The target is phosphoenolpyruvate guanylyltransferase from Micrococcales, possibly a single domain of it: MNWTIVIPVKRLDEAKSRLRPDLADVADLALAFATDTIVAARNSVLVDEVIVVTPDARVVERATALGAWIVPDPGTGLNAAATAGIRAARTCGVAVLTGDLPALGTADLDGALILAELFELSMVADHSGVGTTLIASSNGAALEPRFGPCSRERHEAAGHAVLAIPVGSALRWDVDTVTDLATALTLGIGEATASVVSTRAEHPA

The starting design is a 75-residue minibinder: GVEGVQRRAERLRRRYARLGLGRFFRSIRANLEVAAEEWGNDTPRQQRRLAEFFDEFLDKLDARFKREDEALARQ

Backbone model:
């Protein structure tokens, strides 16, 4: 069936502070992560709509160019932003996907949506096993975001089945730290992130 | 059932092999194998819904890959 993917994206100047110390243009990286995430979702044949919820003008411009719909961020946190996107969805299948998955490929997302069809409510844990990168409702059941520290436990308690997505899947690899970025590079990053990272020609490994 | 879906996905992989979609189809196959464990436990109504979902998914993939294959041939 057809899916809406909701991708909340914070202000770029407030994003990814743990990458900040020596990486020039952390805002450019955050935009690239969101770009690659949006592209993976837009390329799925299962996905009718991508809704980006953001207050950031650069993200609005980029997401619009990629064919996403924009929903204004209410300004009261990640879960409120995700909720605003869910309410705007026009399909029975709705998933919220974090906007910081630079290694995400369309096949990774399709695999998760395939499994999500088996349950009313489902989720994908992050690579640590205690966070969440995706929550989904396959058949119109109420989808209530509970992102934040240790969110896997909260989503499970709310009735989400934890999908059997292996830890090596790019869908579990949100990037918050330099170590996360290094792992994402080994999985194969999208073009936007690769472009930003490759400007490090003066920074050999 | 699920075996029919799996065979159909494999035929698509073979048909569009020159598009370099090996990683994509390996991922889809792995997830279909996981799905097979849950499919048989669902009600007949849900099993029928899942069959319709997978048929539509594979139809859309076929149409997408046909367009990509034709575009590649023009290059």
């Amino acid at each position: 069936m057809n899916w809406t993917i909701v991708i909340p994206v914070k202000r770029l100047d407030e994003a990814k502070s743990r990458l900040r110390p020596d990486l020039a243009d952390v805002a450019d990286l955050a935009l690239a992560f969101a770009t690659d995430t949006i592209v993976a979702a837009r390329n799925s044949v299962l996905v009718d709509e991508v809704i980006v919820v953001t207050p950031d003008a650069r993200v609005v411009e980029r997401a619009t160019a990629l064919g996403a719909w924009i929903v204004p961020d209410p300004g009261t946190g990640l879960n409120a932003a995700a909720t605003a996107g869910i309410r705007a969805a026009r399909t029975c299948g709705v998933a919220v996907l974090t906007g910081d998955l630079p290694a995400l490929g369309t096949a990774d997302l399709d695999g998760a949506l395939i499994l999500a069809e088996l349950f009313e409510l489902s989720m994908v844990a992050d690579h640590s096993g205690v966070g969440t990168t995706l929550i989904a409702s396959s058949n119109g059941a109420a989808l209530e975001p509970r992102f934040g520290p240790c969110s896997r436990e909260r989503h499970e308690a709310a009735g989400h089945a934890v999908l059997a997505i292996p830890v090596g899947s790019a869908l579990r690899w949100d990037v918050d730290t330099v170590t996360d970025l290094a792992t994402a590079l080994t999985l194969g990053i999208g073009e936007a992130t690769a472009s930003v990272v490759s400007t490090r020609a003066e920074h050999p490994a | 059932g699920v075996e029919g879906v799996q065979r159909r996905a494999e035929r698509l992989r073979r048909r569009y092999a020159r598009l370099g979609l090996g990683r994509f189809f390996r991922s889809i196959r792995a997830n279909l194998e996981v799905a097979a464990e849950e499919w048989g436990n669902d009600t007949p109504r849900q099993q029928r819904r899942l069959a319709e979902f997978f048929d539509e998914f594979l139809d859309k993939l076929d149409a997408r890959f046909k367009r990509e294959d034709e575009a590649l041939a023009r290059q």

The site centres on a helical stretch of the target, where hydrophobic A107, I114, L115 and L118 lie among acidic D108, D110 and E117, bordered by loop residues such as M1, V45 and L46. The binder meets it with helices 2 and 3. All structures and effects here come from a structural model, so they are plausible predictions that have not been measured. Every change is in the binder, and each step builds on, and is compared with, the best design so far.

The first step is R23M+R49Y+E56M. R23 on helix 2 grazes target D108 and L187. On helix 3, R49 forms a salt bridge and a backbone hydrogen bond with target E117, and E56 grazes target M1 and N2. With these changes, the binder's predicted hold loosens sharply. No reliable pose emerges. Losing the bonds to E117 may contribute, but no change is isolated.

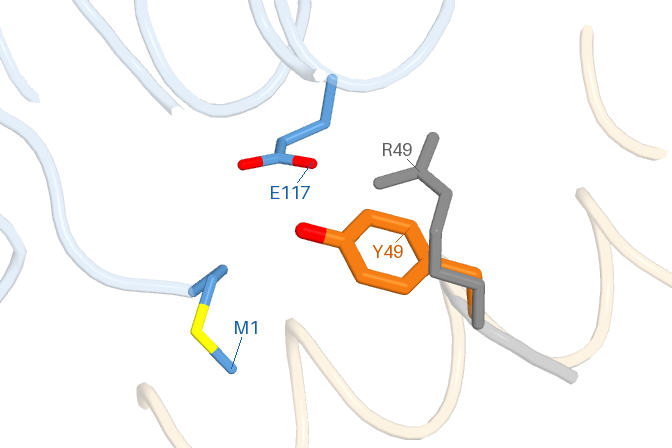
R49Y overlaid on the earlier pose near target M1 and E117, with the old side chain gray, the new one orange and target residues blue. Only one of the repeated predictions is pictured each time, with dashes for its possible hydrogen bonds; the text goes by what most predictions agree on, which may be fewer bonds.

E38D+F57R+L61Y alters E38 on helix 2, which rests on target L118 and F119, and two helix 3 residues: F57 covers target V45, L46, D110 and I114, and L61 also meets V45. It would seem that this leaves predicted affinity far lower. The model cannot place the binder, perhaps because arginine brings charge into a largely hydrophobic patch.

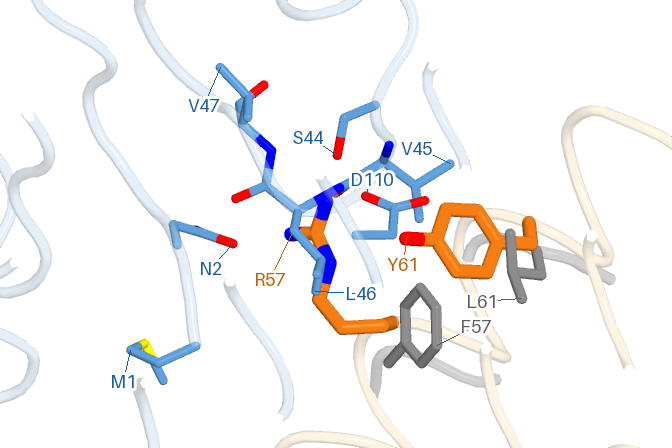
F57R+L61Y overlaid on the earlier pose near target V45, L46 and D110.

R23V+F53Y changes R23 again, along with F53, which lies on helix 3 against target M1, L46 and E117. The pair tends to worsen modelled binding greatly, and the pose becomes uncertain. The added hydroxyl may be costly to bury, although losing R23 could also be responsible.

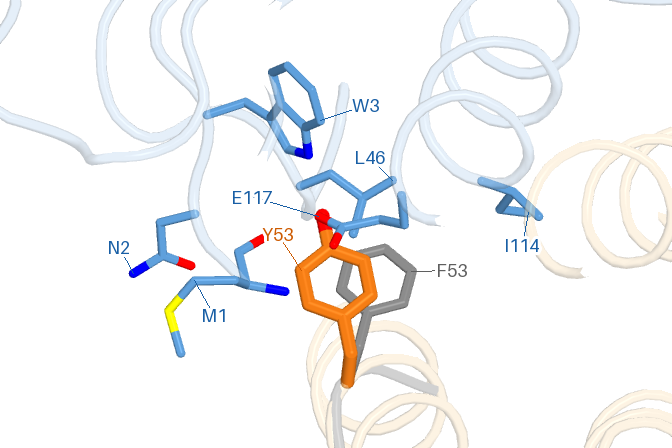
F53Y overlaid on the earlier pose near target M1, L46 and E117.

R64F replaces a helix 3 arginine that hydrogen-bonds to the backbone of target N43 and leans on V45. With this change alone, the computed hold loosens greatly and no dependable pose remains. The polar contact probably matters, since a phenyl ring cannot supply it.

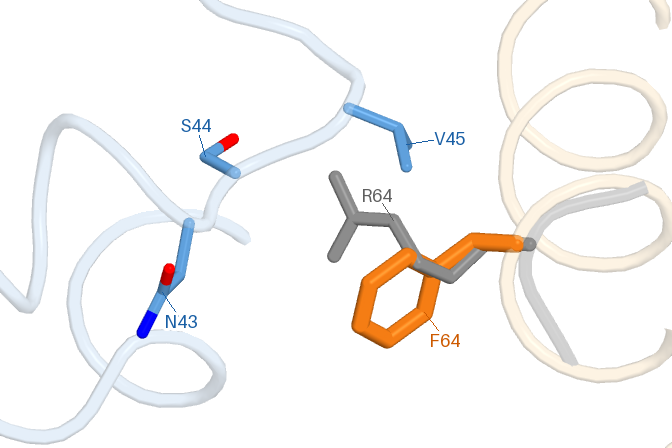
R64F overlaid on the earlier pose near target N43, S44 and V45.

I28T+R49K changes I28, on helix 2 against target I114, and R49, the partner of target E117. It would seem that the pair leaves predicted affinity higher, and both are carried forward. T28 only brushes target A107 and K49 target L118, while binder W39 gains contact with L118. These contacts do not readily explain the gain.

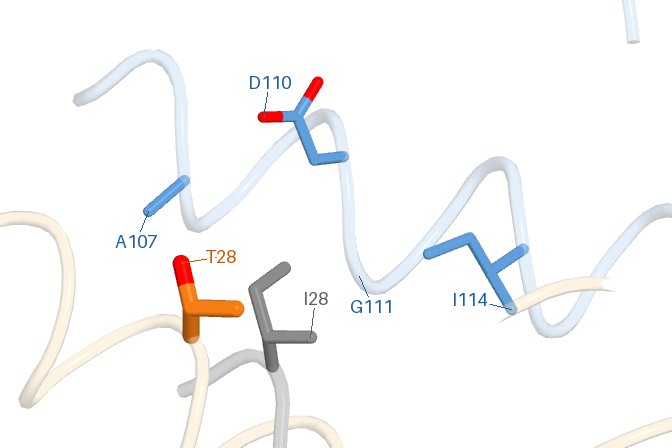
I28T near target A107, G111 and I114.

Consider W39F, at a helix 2 position resting on target L118 and F119. It tends to leave predicted binding alone and is not kept. Phenylalanine reaches the same two residues, so the smaller ring appears sufficient.

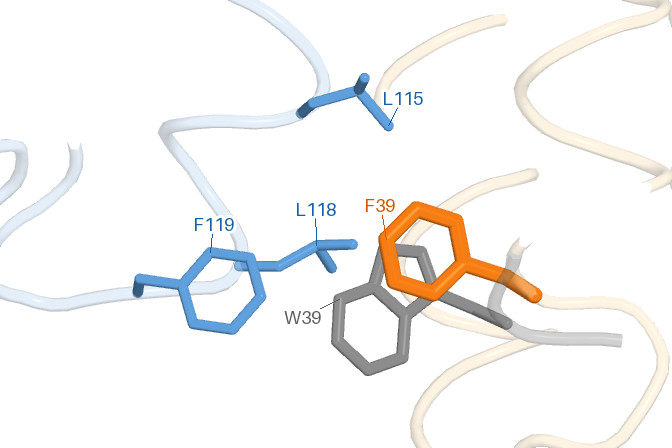
W39F near target L115, L118 and F119.

In T28I+F53L+F54W, the outgoing T28 brushes target A107, F53 meets target M1, E117 and L118, and its helix 3 neighbour F54 meets target I114. With these changes, the predicted hold tightens, and all three are kept. I28 now sits on target A107, L53 on M1 and E117, and W54 on I114. Binder K49 gains packing on target L118, while binder A35 and W39 lose contacts. A broader ring beside a smaller neighbour may fit the target helix better, though the credit cannot be divided.

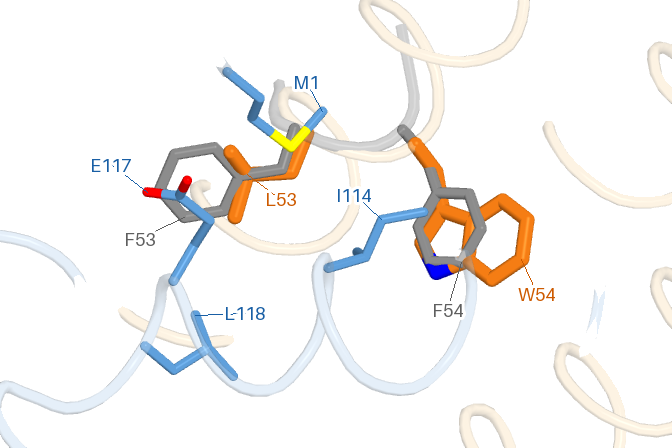
F53L+F54W near target M1, I114, E117 and L118.

D42Y changes a residue in the loop between helices 2 and 3 that has no lasting target contact. It would seem that this leaves computed affinity higher, and it is carried forward. Y42 lies against target L118, plausibly covering hydrophobic surface that a short, charged aspartate cannot. Binder S27 also gains packing on target A107 and a hydrogen bond to D108, and binder A30 reaches target P166.

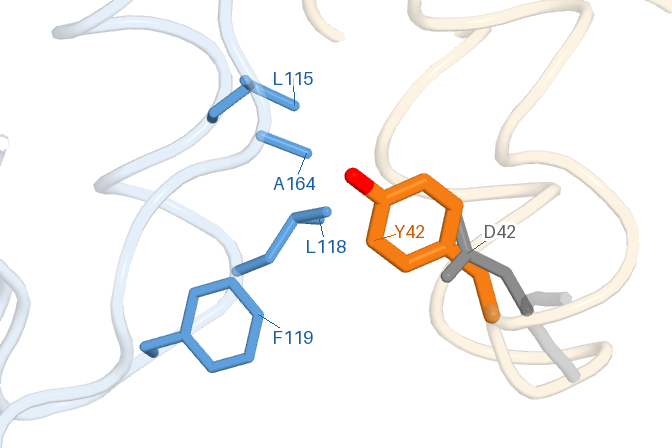
D42Y near target L115, L118 and F119.

Consider N31D+L53F+K60N. N31 on helix 2 touches target G111 and P166, L53 touches target M1 and E117, and K60 on helix 3 bonds to the backbone of target M1 and rests on V45. The set tends to worsen predicted binding severely, leaves no trustworthy pose and is dropped. Adding an acid and removing a lysine may be unfavourable beside an acidic site.

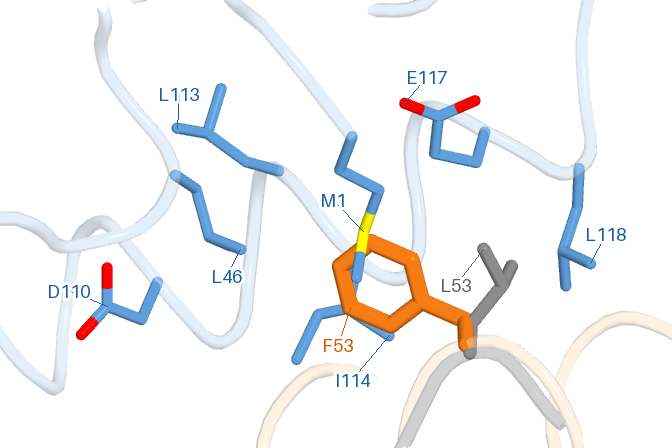
L53F overlaid on the earlier pose near target M1, I114 and E117.

A30W+K49I+L53N changes A30, on helix 2 against target P166, along with L53 and K49, which bonds to the backbone of target E117 and touches L118. With these changes, the modelled hold is about the same, and none is kept. W30 spreads over target P166, G168 and S169, and I49 and N53 retain the old packing. Hydrogen bonds lost at binder positions 27 and 49 may offset the added contact.

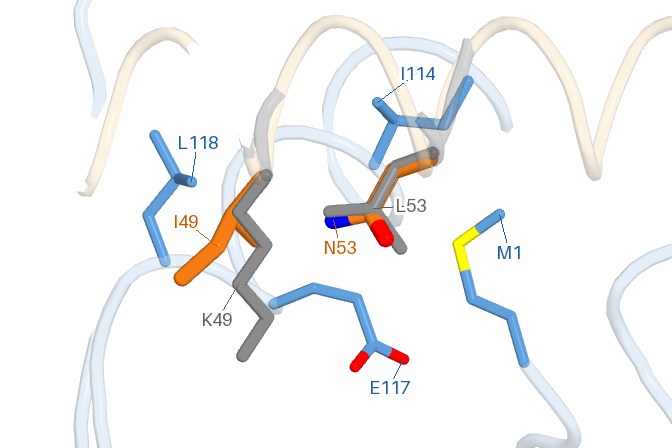
K49I+L53N near target M1, E117 and L118.

N31H replaces the asparagine facing target G111 and P166. It would seem that this leaves predicted affinity where it was, so N31 stays. Histidine also reaches target D108 and I165, which suggests there is room for a ring but little to gain from it.

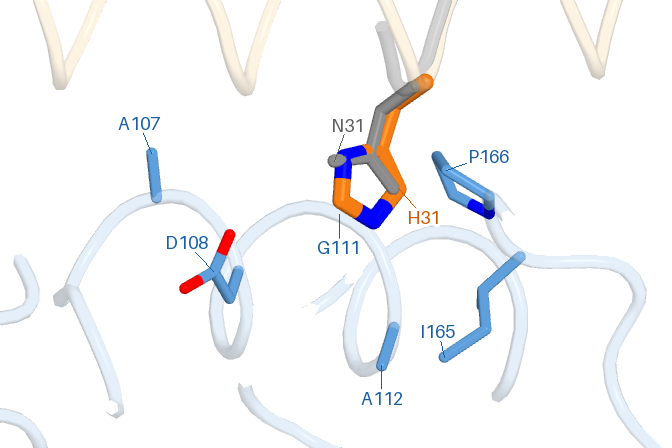
N31H near target D108, G111, I165 and P166.

Consider F24Y, where a helix 2 ring lies on target T106 and A107. It tends to leave computed binding alone and is set aside. Tyrosine keeps that packing and hydrogen-bonds to target D110, perhaps only repaying the cost of taking both groups out of water.

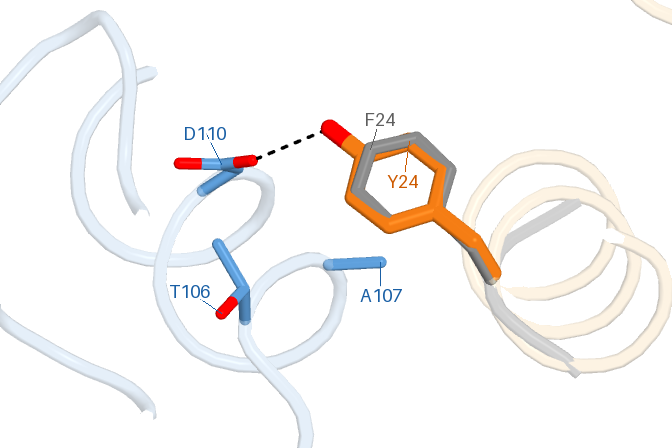
F24Y near target T106, A107 and D110.

N31H+F57Y repeats the histidine and alters the ring covering target V45, L46, D110 and I114. With this pair, the predicted hold is essentially unchanged, and neither is kept. Y57 retains its packing and hydrogen-bonds to target D110, while H31 bonds to the backbone of target D108. Again, the new bonds may merely replace bonds to water.

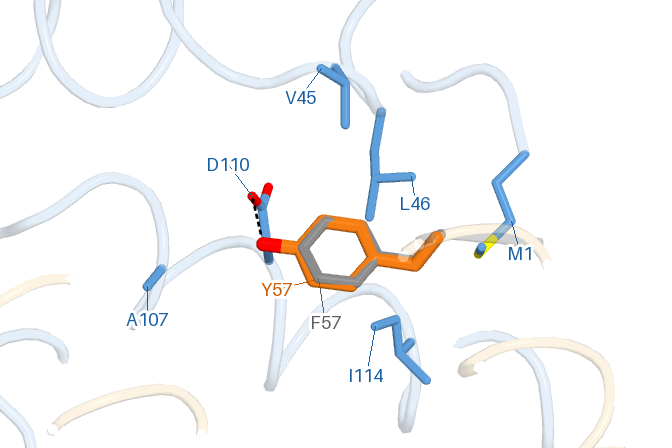
F57Y near target V45, L46, D110 and I114.

F24W+Q46Y+W54F changes F24 on target T106 and A107, W54 on target I114, and Q46, a helix 3 residue grazing target L118 and F119. It would seem that this leaves modelled affinity far lower, and the set is dropped. F54 still meets target I114 and Y46 skims L118, but W24 has no stable contact, and binder I28, A30 and N31 lose packing. Tryptophan may be too bulky at 24 and displace helix 2, though the other changes could contribute.

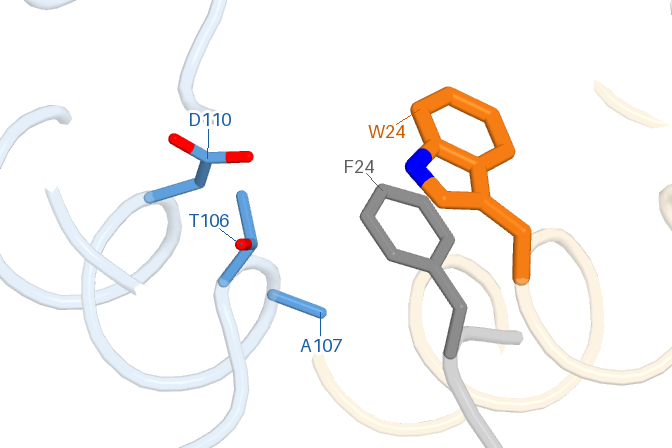
F24W near target T106, A107 and D110.

Consider E38Q+L53K, with E38 now resting on target A164 and L53 on target M1 and E117. The pair tends to leave predicted binding alone and is not kept. Q38 holds the same contact and K53 forms a salt bridge with target E117. Binder positions 53, 56 and 60 all let go of target M1, which may cancel the benefit.

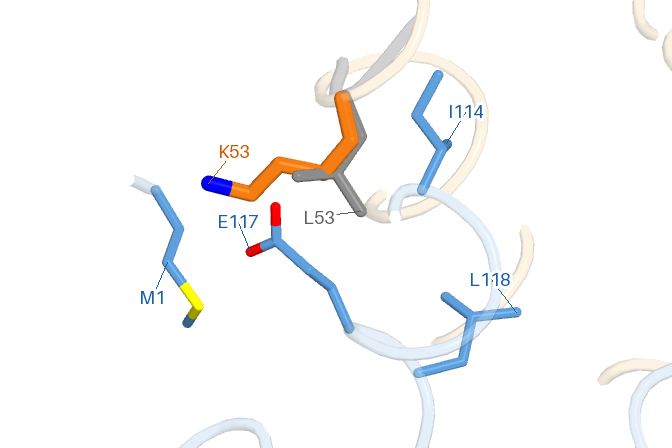
L53K near target M1 and E117.

I28V+Q46R+L53M changes I28 on target A107, Q46 at the edge of target L118 and F119, and L53 on target M1 and E117. With these changes, the computed hold stays much the same, and none is kept. R46 lies against target L118 and F119 and bonds to the L118 backbone, while M53 keeps leucine's partners. V28 only skims target A107, and thinner packing along helix 2 may balance the gains.

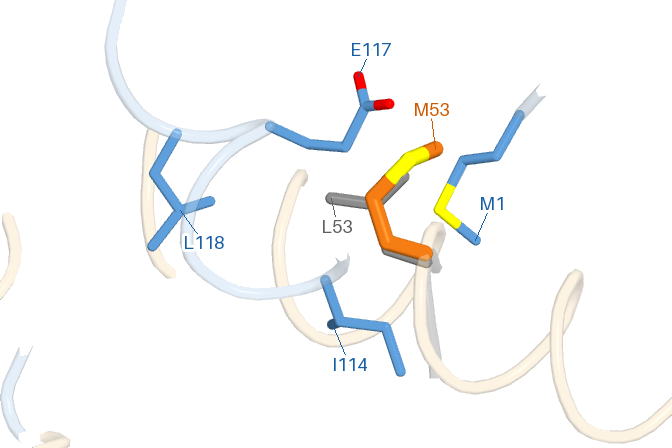
L53M near target M1, I114 and E117.

V34Y changes a helix 2 valine lying on target A164, I165 and P166. It would seem that this leaves predicted affinity where it was, so V34 stays. Tyrosine meets the same residues while binder S27 and A30 lose contacts, suggesting that the extra bulk is merely tolerated.

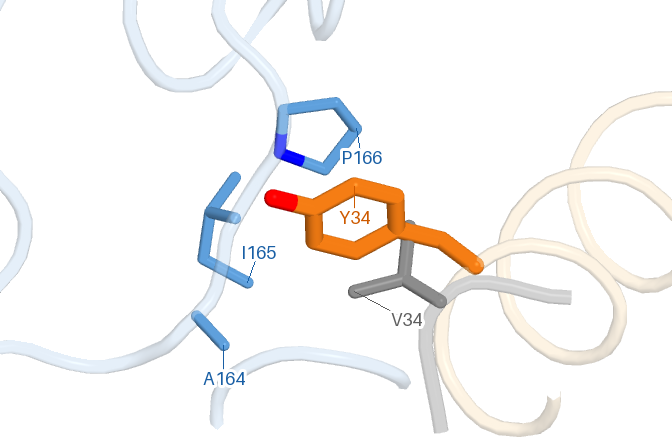
V34Y near target A164, I165 and P166.

The best design overall, predicted to bind far better than the start, carries D42Y+R49K+F53L+F54W: GVEGVQRRAERLRRRYARLGLGRFFRSIRANLEVAAEEWGNYTPRQQRKLAELWDEFLDKLDARFKREDEALARQ

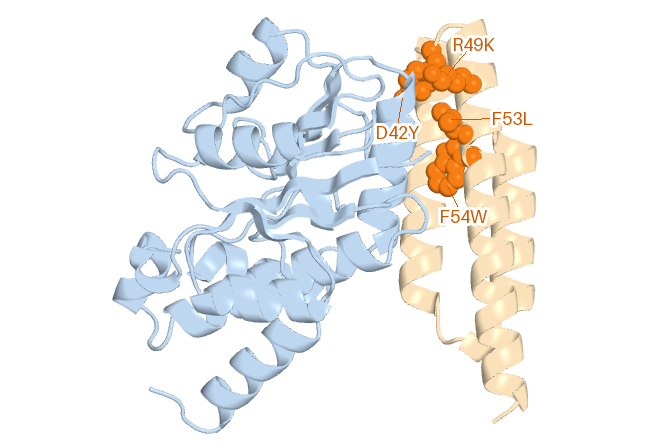
The final complex, with the target pale blue, the binder pale orange and side chains that differ from the start as orange spheres.

The predictions favor hydrophobic cover along the target helix: binder F24 and I28 on target A107, W54 on I114, L50 on L115 and L118, and Y42 on L118. Tyrosine at 42 is the only improvement traced to a single change. The target's loops take hydrophobic partners too, with binder F57 and L61 on target V45 and binder V34 on target A164 to P166.

Around this core, the predictions favor long, basic side chains that bond to the target backbone: binder R23 to target A103 and G188, K49 to E117, K60 to M1 and, on the clearest evidence, R64 to N43. Binder position 53 accepts leucine, methionine, asparagine or lysine in the combinations tried.

They argue against phenylalanine at binder position 64. Less certainly, because these come with other changes, they also argue against losing R23 or K60, tryptophan at 24, aspartate at 31, an aromatic ring at 53 and arginine at 57. Extra hydrogen bonds to target D110 and larger side chains facing target P166 bring no predicted gain.